The target is a eukaryotic tautomerase cis-CaaD-like domain-containing protein.

Target sequence: MPFWRIFHPSNTFSTAEERDALSADITKIYTSAGLPAFYVIVIFNEVPAEKIHVGGTSNDKPGQRPFIRIVFENIARRLDPSVKSRFCSRVDHVLKPHIADKGYDWEYHGLETDRELWRIQGLVPPDRDTEAEKLWVKENKPVPY

Starting binder: GDPAKEALYRARFDRFADAFDRFLNGEGTEAEPRAELLRFLALVDGTDAGRSVTREELARFYRYLLFD

Co-folded model of the target and the binder:
């Protein structure tokens, strides 16, 4: 929470430096909004290019640009369309140096998820601006409350 | 309360939101939304506009704009 699944061909994000840099920039989306850093989970899912198909063509074919597919899941309720649009503008800005500027093709979508269906170390994540949330930010780990 | 005062606060807050949107679109730096947020806070709180916006204040308003 939030959870990012990044599906990418083997010849992209192949170094620790590249993965660390993107993960740090994604994490900053949330920490610059005051959320705990440890909430942010990014998993790089390496897929052989021949197993990624776009429009019926596998990504290993000559002339294909590497294709990156991302799904992120946020705890969110009653997000207004303008807030969703703004969040995606922030995401686009963050992804640009790692994906668009590399000449990759890409697509993502986000999912809104219910807080009541989240558990972190068996705990329900605390509500916004509570003392428990502040403690989780400070400790950068789940703390019983 | 006062509708004219509420409209003024909303208009000032919208300047901050617009500056944040421009920053997100690669136009300028984070300094612009910080400056607009300070102007909004000075209006609402009556605070000295000569102070700077804290990281915590910026984070609260970023959270509002991004996650409501």
């Amino acid at each position: 929470m939030p959870f990012w699944r990044i599906f990418h061909p083997s010849n992209t994000f192949s170094t620790a430096e590249e993965r660390d840099a993107l993960s740090a920039d994604i994490t900053k989306i949330y920490t610059s909004a005051g959320l705990p850093a440890f909430y942010v989970i990014v998993i790089f899912n390496e897929v052989p290019a021949e197993k990624i198909h776009v429009g019926g063509t596998s990504n290993d074919k000559p002339g294909q640009r590497p294709f990156i597919r991302i799904v992120f899941e946020n705890i969110a309720r009653r997000l207004d369309p303008s807030v969703k649009s703004r969040f995606c503008s922030r995401v686009d800005h963050v992804l640009k140096p790692h994906i668009a500027d590399k000449g990759y093709d890409w697509e993502y979508h986000g999912l809104e998820t219910d807080r009541e269906l989240w558990r972190i170390q068996g705990l329900v994540p605390p509500d916004r601006d509570t003392e428990a949330e502040k403690l989780w930010v400070k400790e950068n780990k789940p703390v019983p409350y | 309360g006062d509708p004219a005062k509420e409209a003024l606060y909303r208009a000032r807050f919208d300047r901050f939101a617009d500056a944040f949107d421009r920053f997100l679109n690669g136009e300028g730096t984070e300094a612009e939304p910080r400056a607009e947020l300070l102007r909004f806070l000075a209006l609402v709180d009556g605070t000295d506009a000569g102070r700077s916006v804290t990281r915590e204040e910026l984070a609260r308003f970023y959270r509002y704009l991004l996650f409501d």

All structures and binding effects described here are computed predictions, not experimental measurements.

Problem: What does Phe23Ile/Leu24Lys do in the binder's first helix?

Solution: The design comes out far behind the start in the prediction and has no reliable placement. Originally, Phe23 grazes the target's Arg90 and His93, while Leu24 rests against Ser89 and Arg90 and hydrogen-bonds to His93 through its backbone. Lysine may be repelled by Arg90, though either replacement could be responsible.

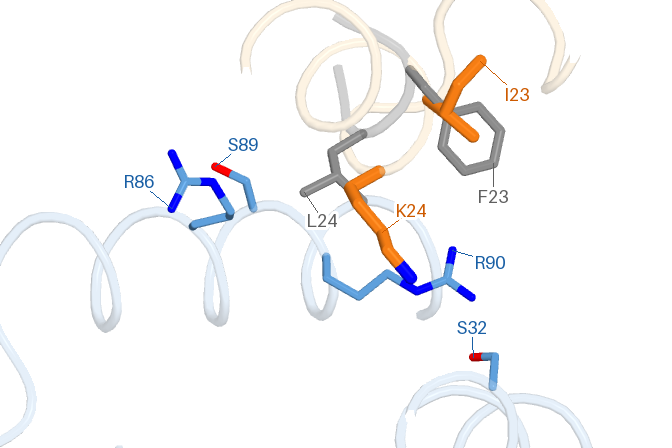
Phe23Ile/Leu24Lys is overlaid on the earlier pose near target Ser89 and Arg90, with old side chains gray, new ones orange and target residues blue. Each close-up shows one of several predicted models, with close polar atoms joined by dashes; the text goes by what most predictions agree on, which may be fewer bonds.

Problem: How does Leu65Phe/Asp68Tyr fare at the binder's C-terminal end?

Solution: Computed binding goes down. In the start, Leu65 of the third helix meets the target's Arg86, and the terminal Asp68 lies against Leu79 and Val83. The aromatic rings may be too bulky here, but the new pose is too uncertain to tell.

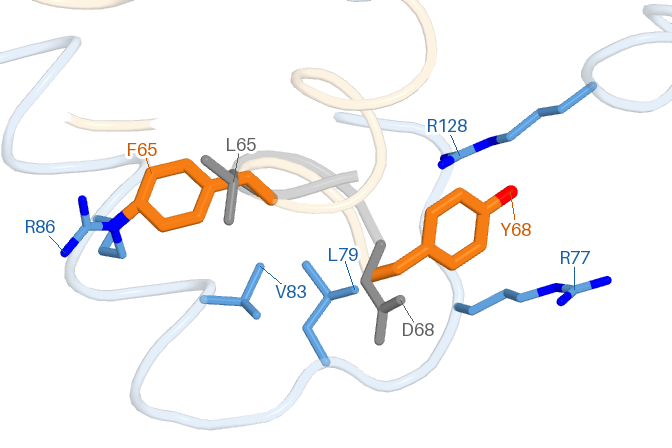
Leu65Phe/Asp68Tyr is shown with target Leu79, Val83 and Arg86.

Problem: What follows from Phe67His at the end of the third helix?

Solution: The modelled interaction gets much weaker, with no dependable pose. Phe67 nestles among the target's Tyr30, Ala33 and Phe87. Histidine is smaller and more polar, so it probably suits this hydrophobic patch poorly.

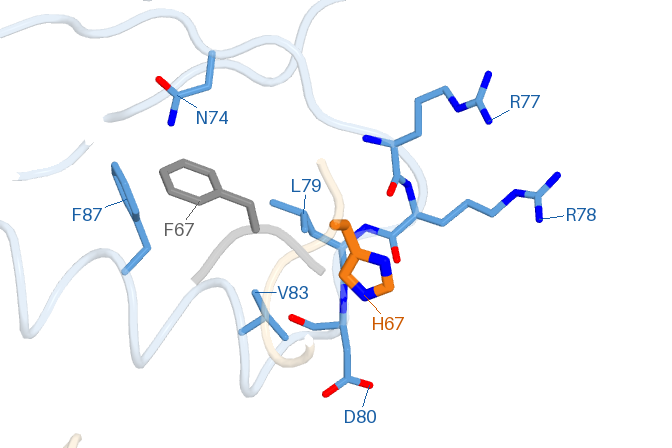
Phe67His is overlaid on the earlier pose near target Leu79, Val83 and Phe87.

Problem: And Leu66Arg, one position earlier?

Solution: This design ranks far lower, and its placement is unresolved. Leu66 lies against the target's Arg86 and Phe87. Arginine plausibly gives up that nonpolar fit while bringing a positive charge beside another.

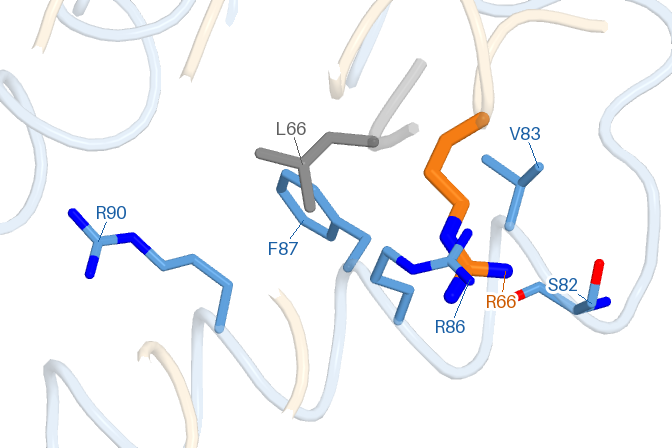
Leu66Arg is overlaid on the earlier pose near target Arg86, Phe87 and Arg90.

Problem: What happens with Ala17Val/Asp21Glu in the first helix, together with Leu65Ala in the third?

Solution: The design comes out ahead in the prediction and becomes the current lead. Val17 sits against the target's Arg86, which alanine only brushed, and Glu21 keeps the salt bridge to it. Ala65 gives up leucine's packing and backbone hydrogen bond there.

Elsewhere, binder Asp18 gains a salt bridge to Arg86, Asn25 bonds to Arg90 and Leu24 reaches Ser32, while Phe20 leaves Arg86 and Leu24 loses its bond to His93. The first helix may engage the arginines better, but no single replacement can take the credit.

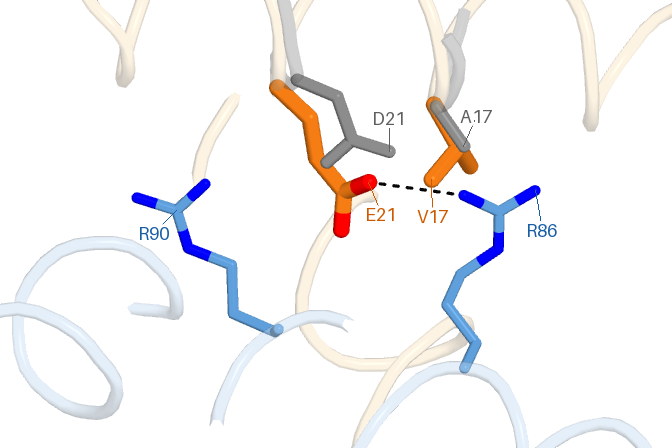
Ala17Val/Asp21Glu is shown with target Arg86 and Arg90, the old binder overlaid on the new pose.

Problem: What is the effect of Leu24Tyr in the first helix?

Solution: Computed binding falls below that of the current lead. Tyrosine keeps leucine's contacts with the target's Ser32 and Arg90, leans on Lys28 and hydrogen-bonds to the backbone of Lys28 and Ile29. Binder Glu21 also gains a salt bridge to Arg90, and Asp68 a bond to the Asp80 backbone. These added contacts do not explain the decline.

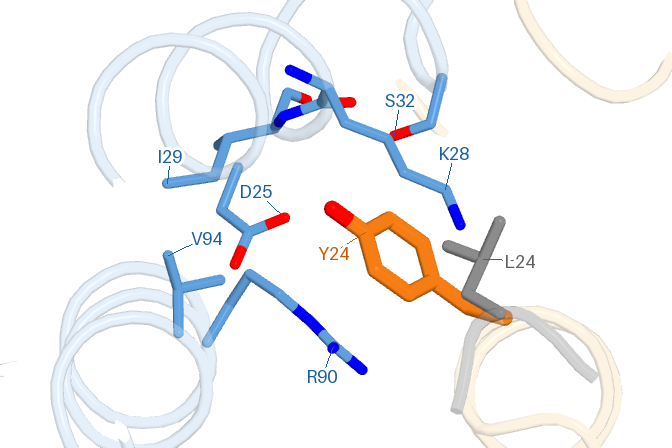
Leu24Tyr is shown with target Lys28, Ile29, Ser32 and Arg90.

Problem: How does Phe20Asn/Leu66Ile, spanning the first and third helices, compare?

Solution: It ranks lower. Asn20 loses phenylalanine's faint touch on the target's Ser32. Ile66 keeps Phe87 but trades Arg86 for Ala33, and binder Leu24 slips off Arg90. Isoleucine's different branching may fit less well, or the loss of Phe20 may loosen the binder's fold.

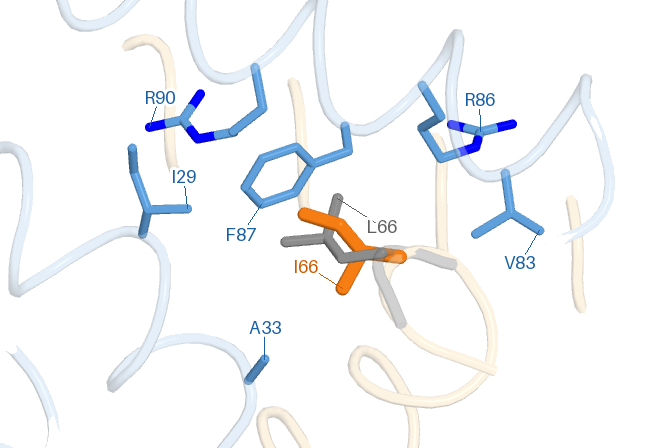
Leu66Ile is shown with target Ala33, Arg86 and Phe87.

Problem: What does Gly1Ser/Asp68Asn do at the binder's two ends?

Solution: The modelled interaction gets stronger, making this the current lead. Position 1 has no lasting target contact before or after. Whereas Asp68 only skimmed the target's Leu79, Val83 and Arg128, Asn68 settles against Leu79 and Val83. Its backbone hydrogen-bonds to Arg77 and Arg128, and it also bonds to the backbone of Arg78 and Asp80. An amide can donate hydrogen bonds as well as accept them, which probably suits this loop.

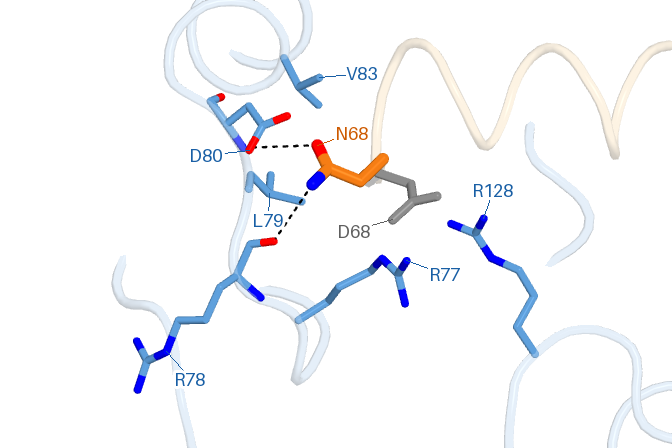
Asp68Asn is shown with target Arg77, Arg78, Leu79, Asp80, Val83 and Arg128.

Problem: What does Phe67His do now that its neighbor is Asn68?

Solution: Computed binding again drops sharply. In the current lead, Phe67 is surrounded by the target's Tyr30, Ala33, Leu35, Ile75 and Phe87, with its backbone bonded to Arg77 and Arg128. His67 lies against Leu79 and Val83 instead, and Asn68 loses its hold on Arg78, Asp80 and Val83. The phenyl ring appears to anchor the whole tail.

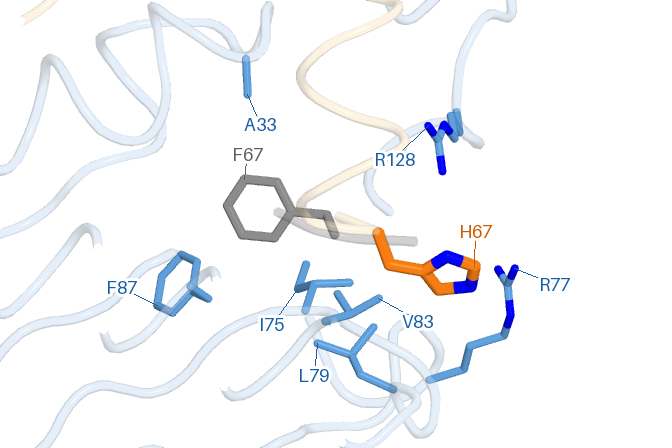
Phe67His is shown with target Ala33, Ile75, Leu79, Val83 and Phe87.

Problem: Where does Asp14Ser/Ala59Met/Phe67Val rank?

Solution: It ranks far below the current lead and lacks a trustworthy pose. Ser14, in the first helix, cannot keep aspartate's salt bridge to the target's Arg86. In the third helix, methionine adds bulk where Ala59 meets the target's Ala33, and valine probably underfills the Phe67 pocket. Any of these could contribute.

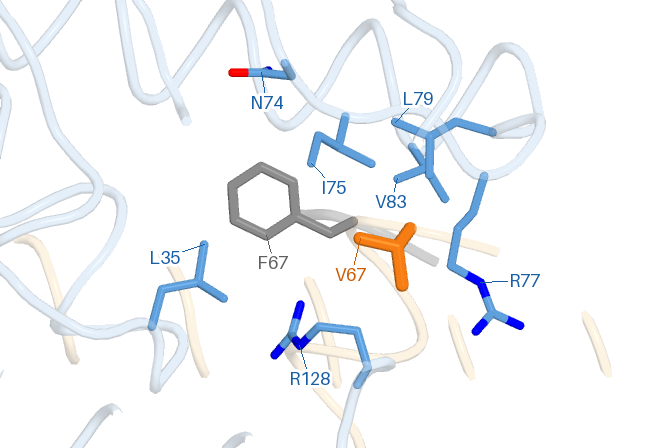
Phe67Val is shown with target Leu35, Ile75 and Leu79.

Problem: What comes of Ala59Leu/Arg60Trp in the third helix?

Solution: The design falls far behind in the prediction, with its position on the target uncertain. Ala59 normally sits against the target's Ala33, and Arg60 against Asp129. Leucine may crowd a close approach, while tryptophan removes a positive charge beside an acidic residue.

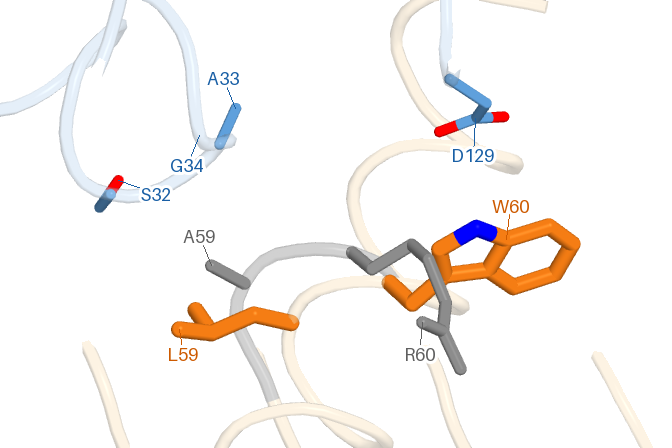
Ala59Leu/Arg60Trp is shown with target Ser32, Ala33, Gly34 and Asp129.

Problem: How does the charge reversal Arg63Glu in the third helix turn out?

Solution: The modelled interaction weakens greatly, and no clear pose emerges. Arg63 stretches along the target's Ala33, Leu35 and Arg128 and forms a salt bridge with Glu133. That reach and pairing seem to outweigh the like charge of Arg128. Glutamate is shorter and would repel Glu133.

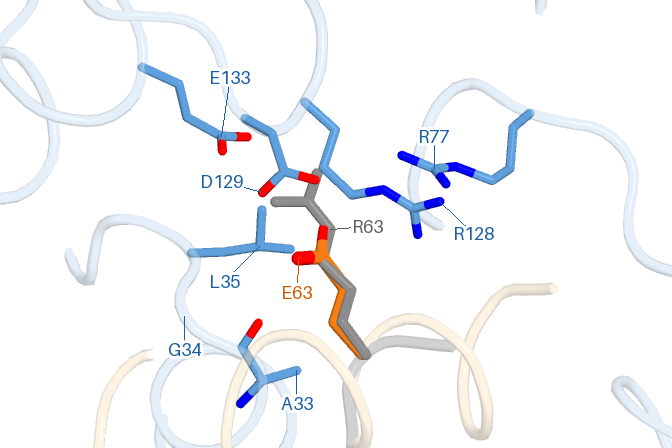
Arg63Glu is shown with target Ala33, Leu35, Arg128 and Glu133.

Problem: What about Ala59Gly/Ala65Val, both in the third helix?

Solution: Computed binding goes down steeply. Gly59 only grazes the target's Ser32 and Ala33, losing alanine's firmer contact with Ala33, while Val65 presses more closely on Arg86. Binder Tyr62 leaves Ser32, and Asn68 loses its bonds to the Arg78 and Asp80 backbone. Both glycine and valine favor helices less than alanine does, so the helix may be less well seated.

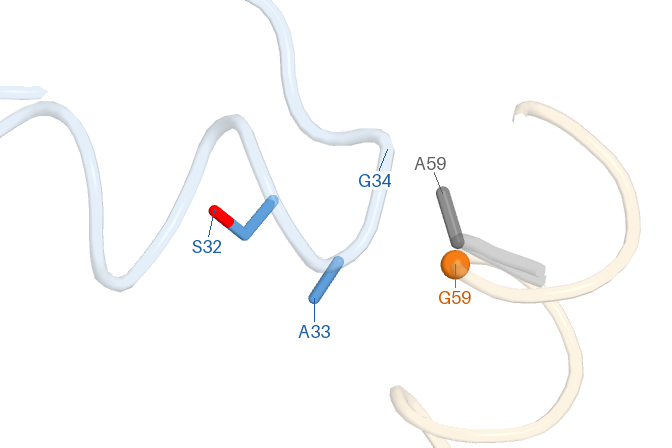
Ala59Gly is shown with target Ser32, Ala33 and Gly34.

Problem: How does the same helix respond to Arg60Glu/Arg63His?

Solution: The design ranks much lower and cannot be placed reliably. Glu60 puts a negative charge where arginine met the target's Asp129. His63 is short and mostly neutral, so it is unlikely to keep the salt bridge to Glu133. This acidic patch seems to prefer positive partners, though the replacements are not tested separately.

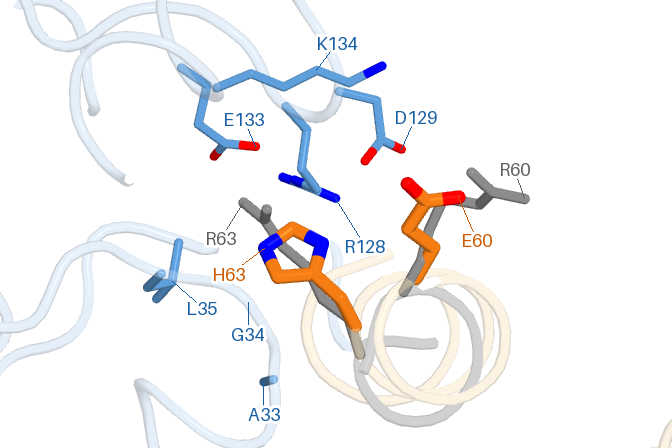
Arg60Glu/Arg63His is shown with target Leu35, Arg128, Asp129 and Glu133.

Problem: What happens when Asn68Asp restores the original last residue?

Solution: It comes out behind in the prediction. Asp68 loses the hydrogen bonds to the target's Arg77, Arg78, Asp80 and Arg128, retaining only glancing contact with Leu79, Val83 and Arg128. Because Ser1 is still present, this points to Asn68 as the source of the earlier gain.

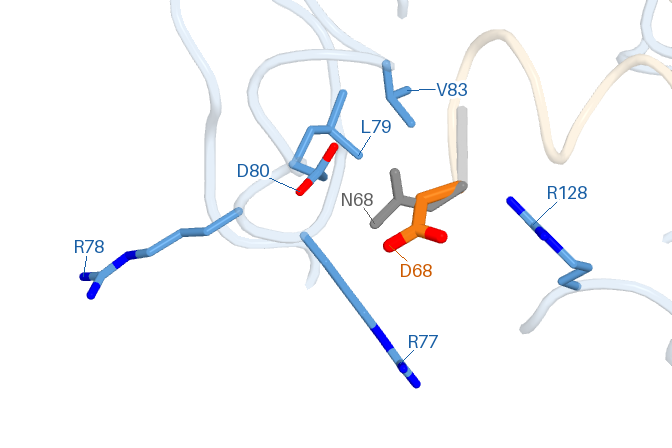
Asn68Asp is shown with target Arg77, Arg78, Asp80 and Arg128.

Problem: What does the same amide-to-acid replacement do in the first helix, as Asn25Asp?

Solution: Computed binding goes up, and this design becomes the current lead. The hydrogen bond to the target's Arg90 turns into a salt bridge, and Asp25 also rests against His93 and hydrogen-bonds to it. Binder Glu21 takes up contact with Arg90 as Leu24 releases it. Charge pairing probably helps here because the partner is a positive side chain, whereas the side chain at 68 faces backbone groups.

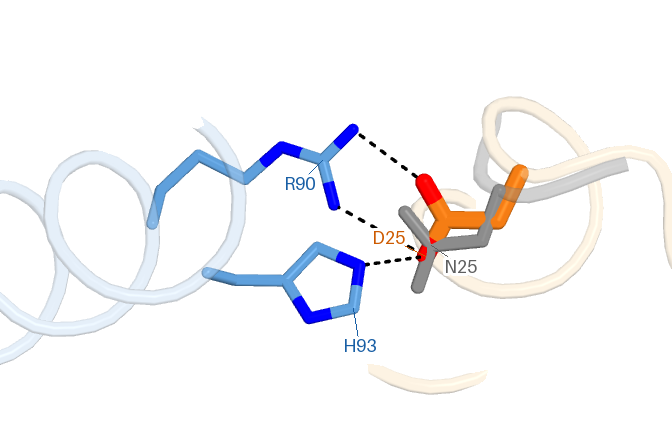
Asn25Asp is shown with target Arg90 and His93.

Problem: How does Arg63Gln/Tyr64Leu/Asn68Ala fare in the third helix and tail?

Solution: The modelled interaction gets weaker. Gln63 stays against the target's Ala33 and hydrogen-bonds to its backbone and to Arg77, but loses Leu35, Arg128 and the Glu133 salt bridge. Leu64 leaves tyrosine's place against Arg128 and merely brushes Val83. Ala68 has only a backbone-to-backbone bond with Asp80. The new bonds apparently fail to offset the combined losses.

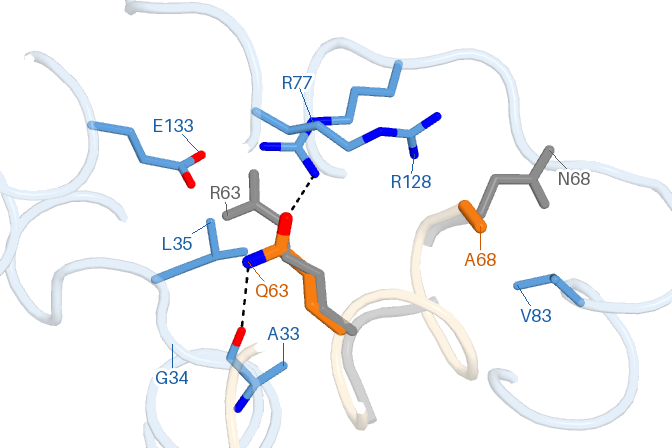
Arg63Gln/Asn68Ala is shown with target Ala33, Arg77, Arg128 and Glu133.

Problem: What results from Arg10Gln in the first helix with Leu66Tyr in the third?

Solution: The design lands far behind in the prediction. Gln10 loses arginine's hydrogen bond to the target's Ser82. Tyr66 keeps Arg86 and Phe87 and adds Val83, but binder Glu21 loses its salt bridge to Arg86, and Asn68 loses Leu79 and its bond to Asp80. The larger ring may displace its neighbors, although Gln10 could share responsibility.

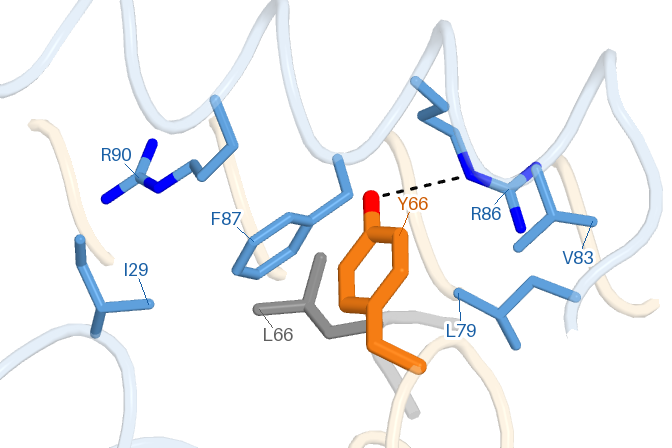
Leu66Tyr is shown with target Val83, Arg86 and Phe87.

The best design overall carries Gly1Ser/Ala17Val/Asp21Glu/Asn25Asp/Leu65Ala/Asp68Asn. It ranks far above the start, and its interface is predicted with confidence.

Final binder: SDPAKEALYRARFDRFVDAFERFLDGEGTEAEPRAELLRFLALVDGTDAGRSVTREELARFYRYALFN

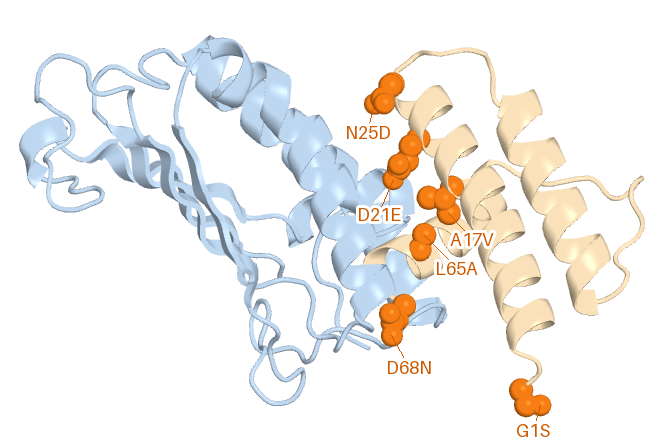
The final complex is shown with the target pale blue, the binder pale orange and side chains that differ from the start as orange spheres.

The predictions favor an acidic first helix facing the target's arginines. Binder Asp14, Asp18 and Glu21 pair with Arg86, with Val17 alongside, while Asp25 engages Arg90 and His93. On the third helix, they favor Phe67 in the hydrophobic pocket around Tyr30, Leu35, Ile75 and Phe87, Leu66 against Arg86 and Phe87, and Arg63 reaching Glu133. At the tail, the neutral amide of Asn68 suits the backbone of the target's Arg78 and Asp80. Alanine at binder positions 59 and 65 also appears favorable, though that evidence comes only from combined replacements.

The predictions argue against histidine at binder position 67, a positive charge at 66, an acid at 63 or 68, and tyrosine at 24, where extra contacts still accompany weaker computed binding.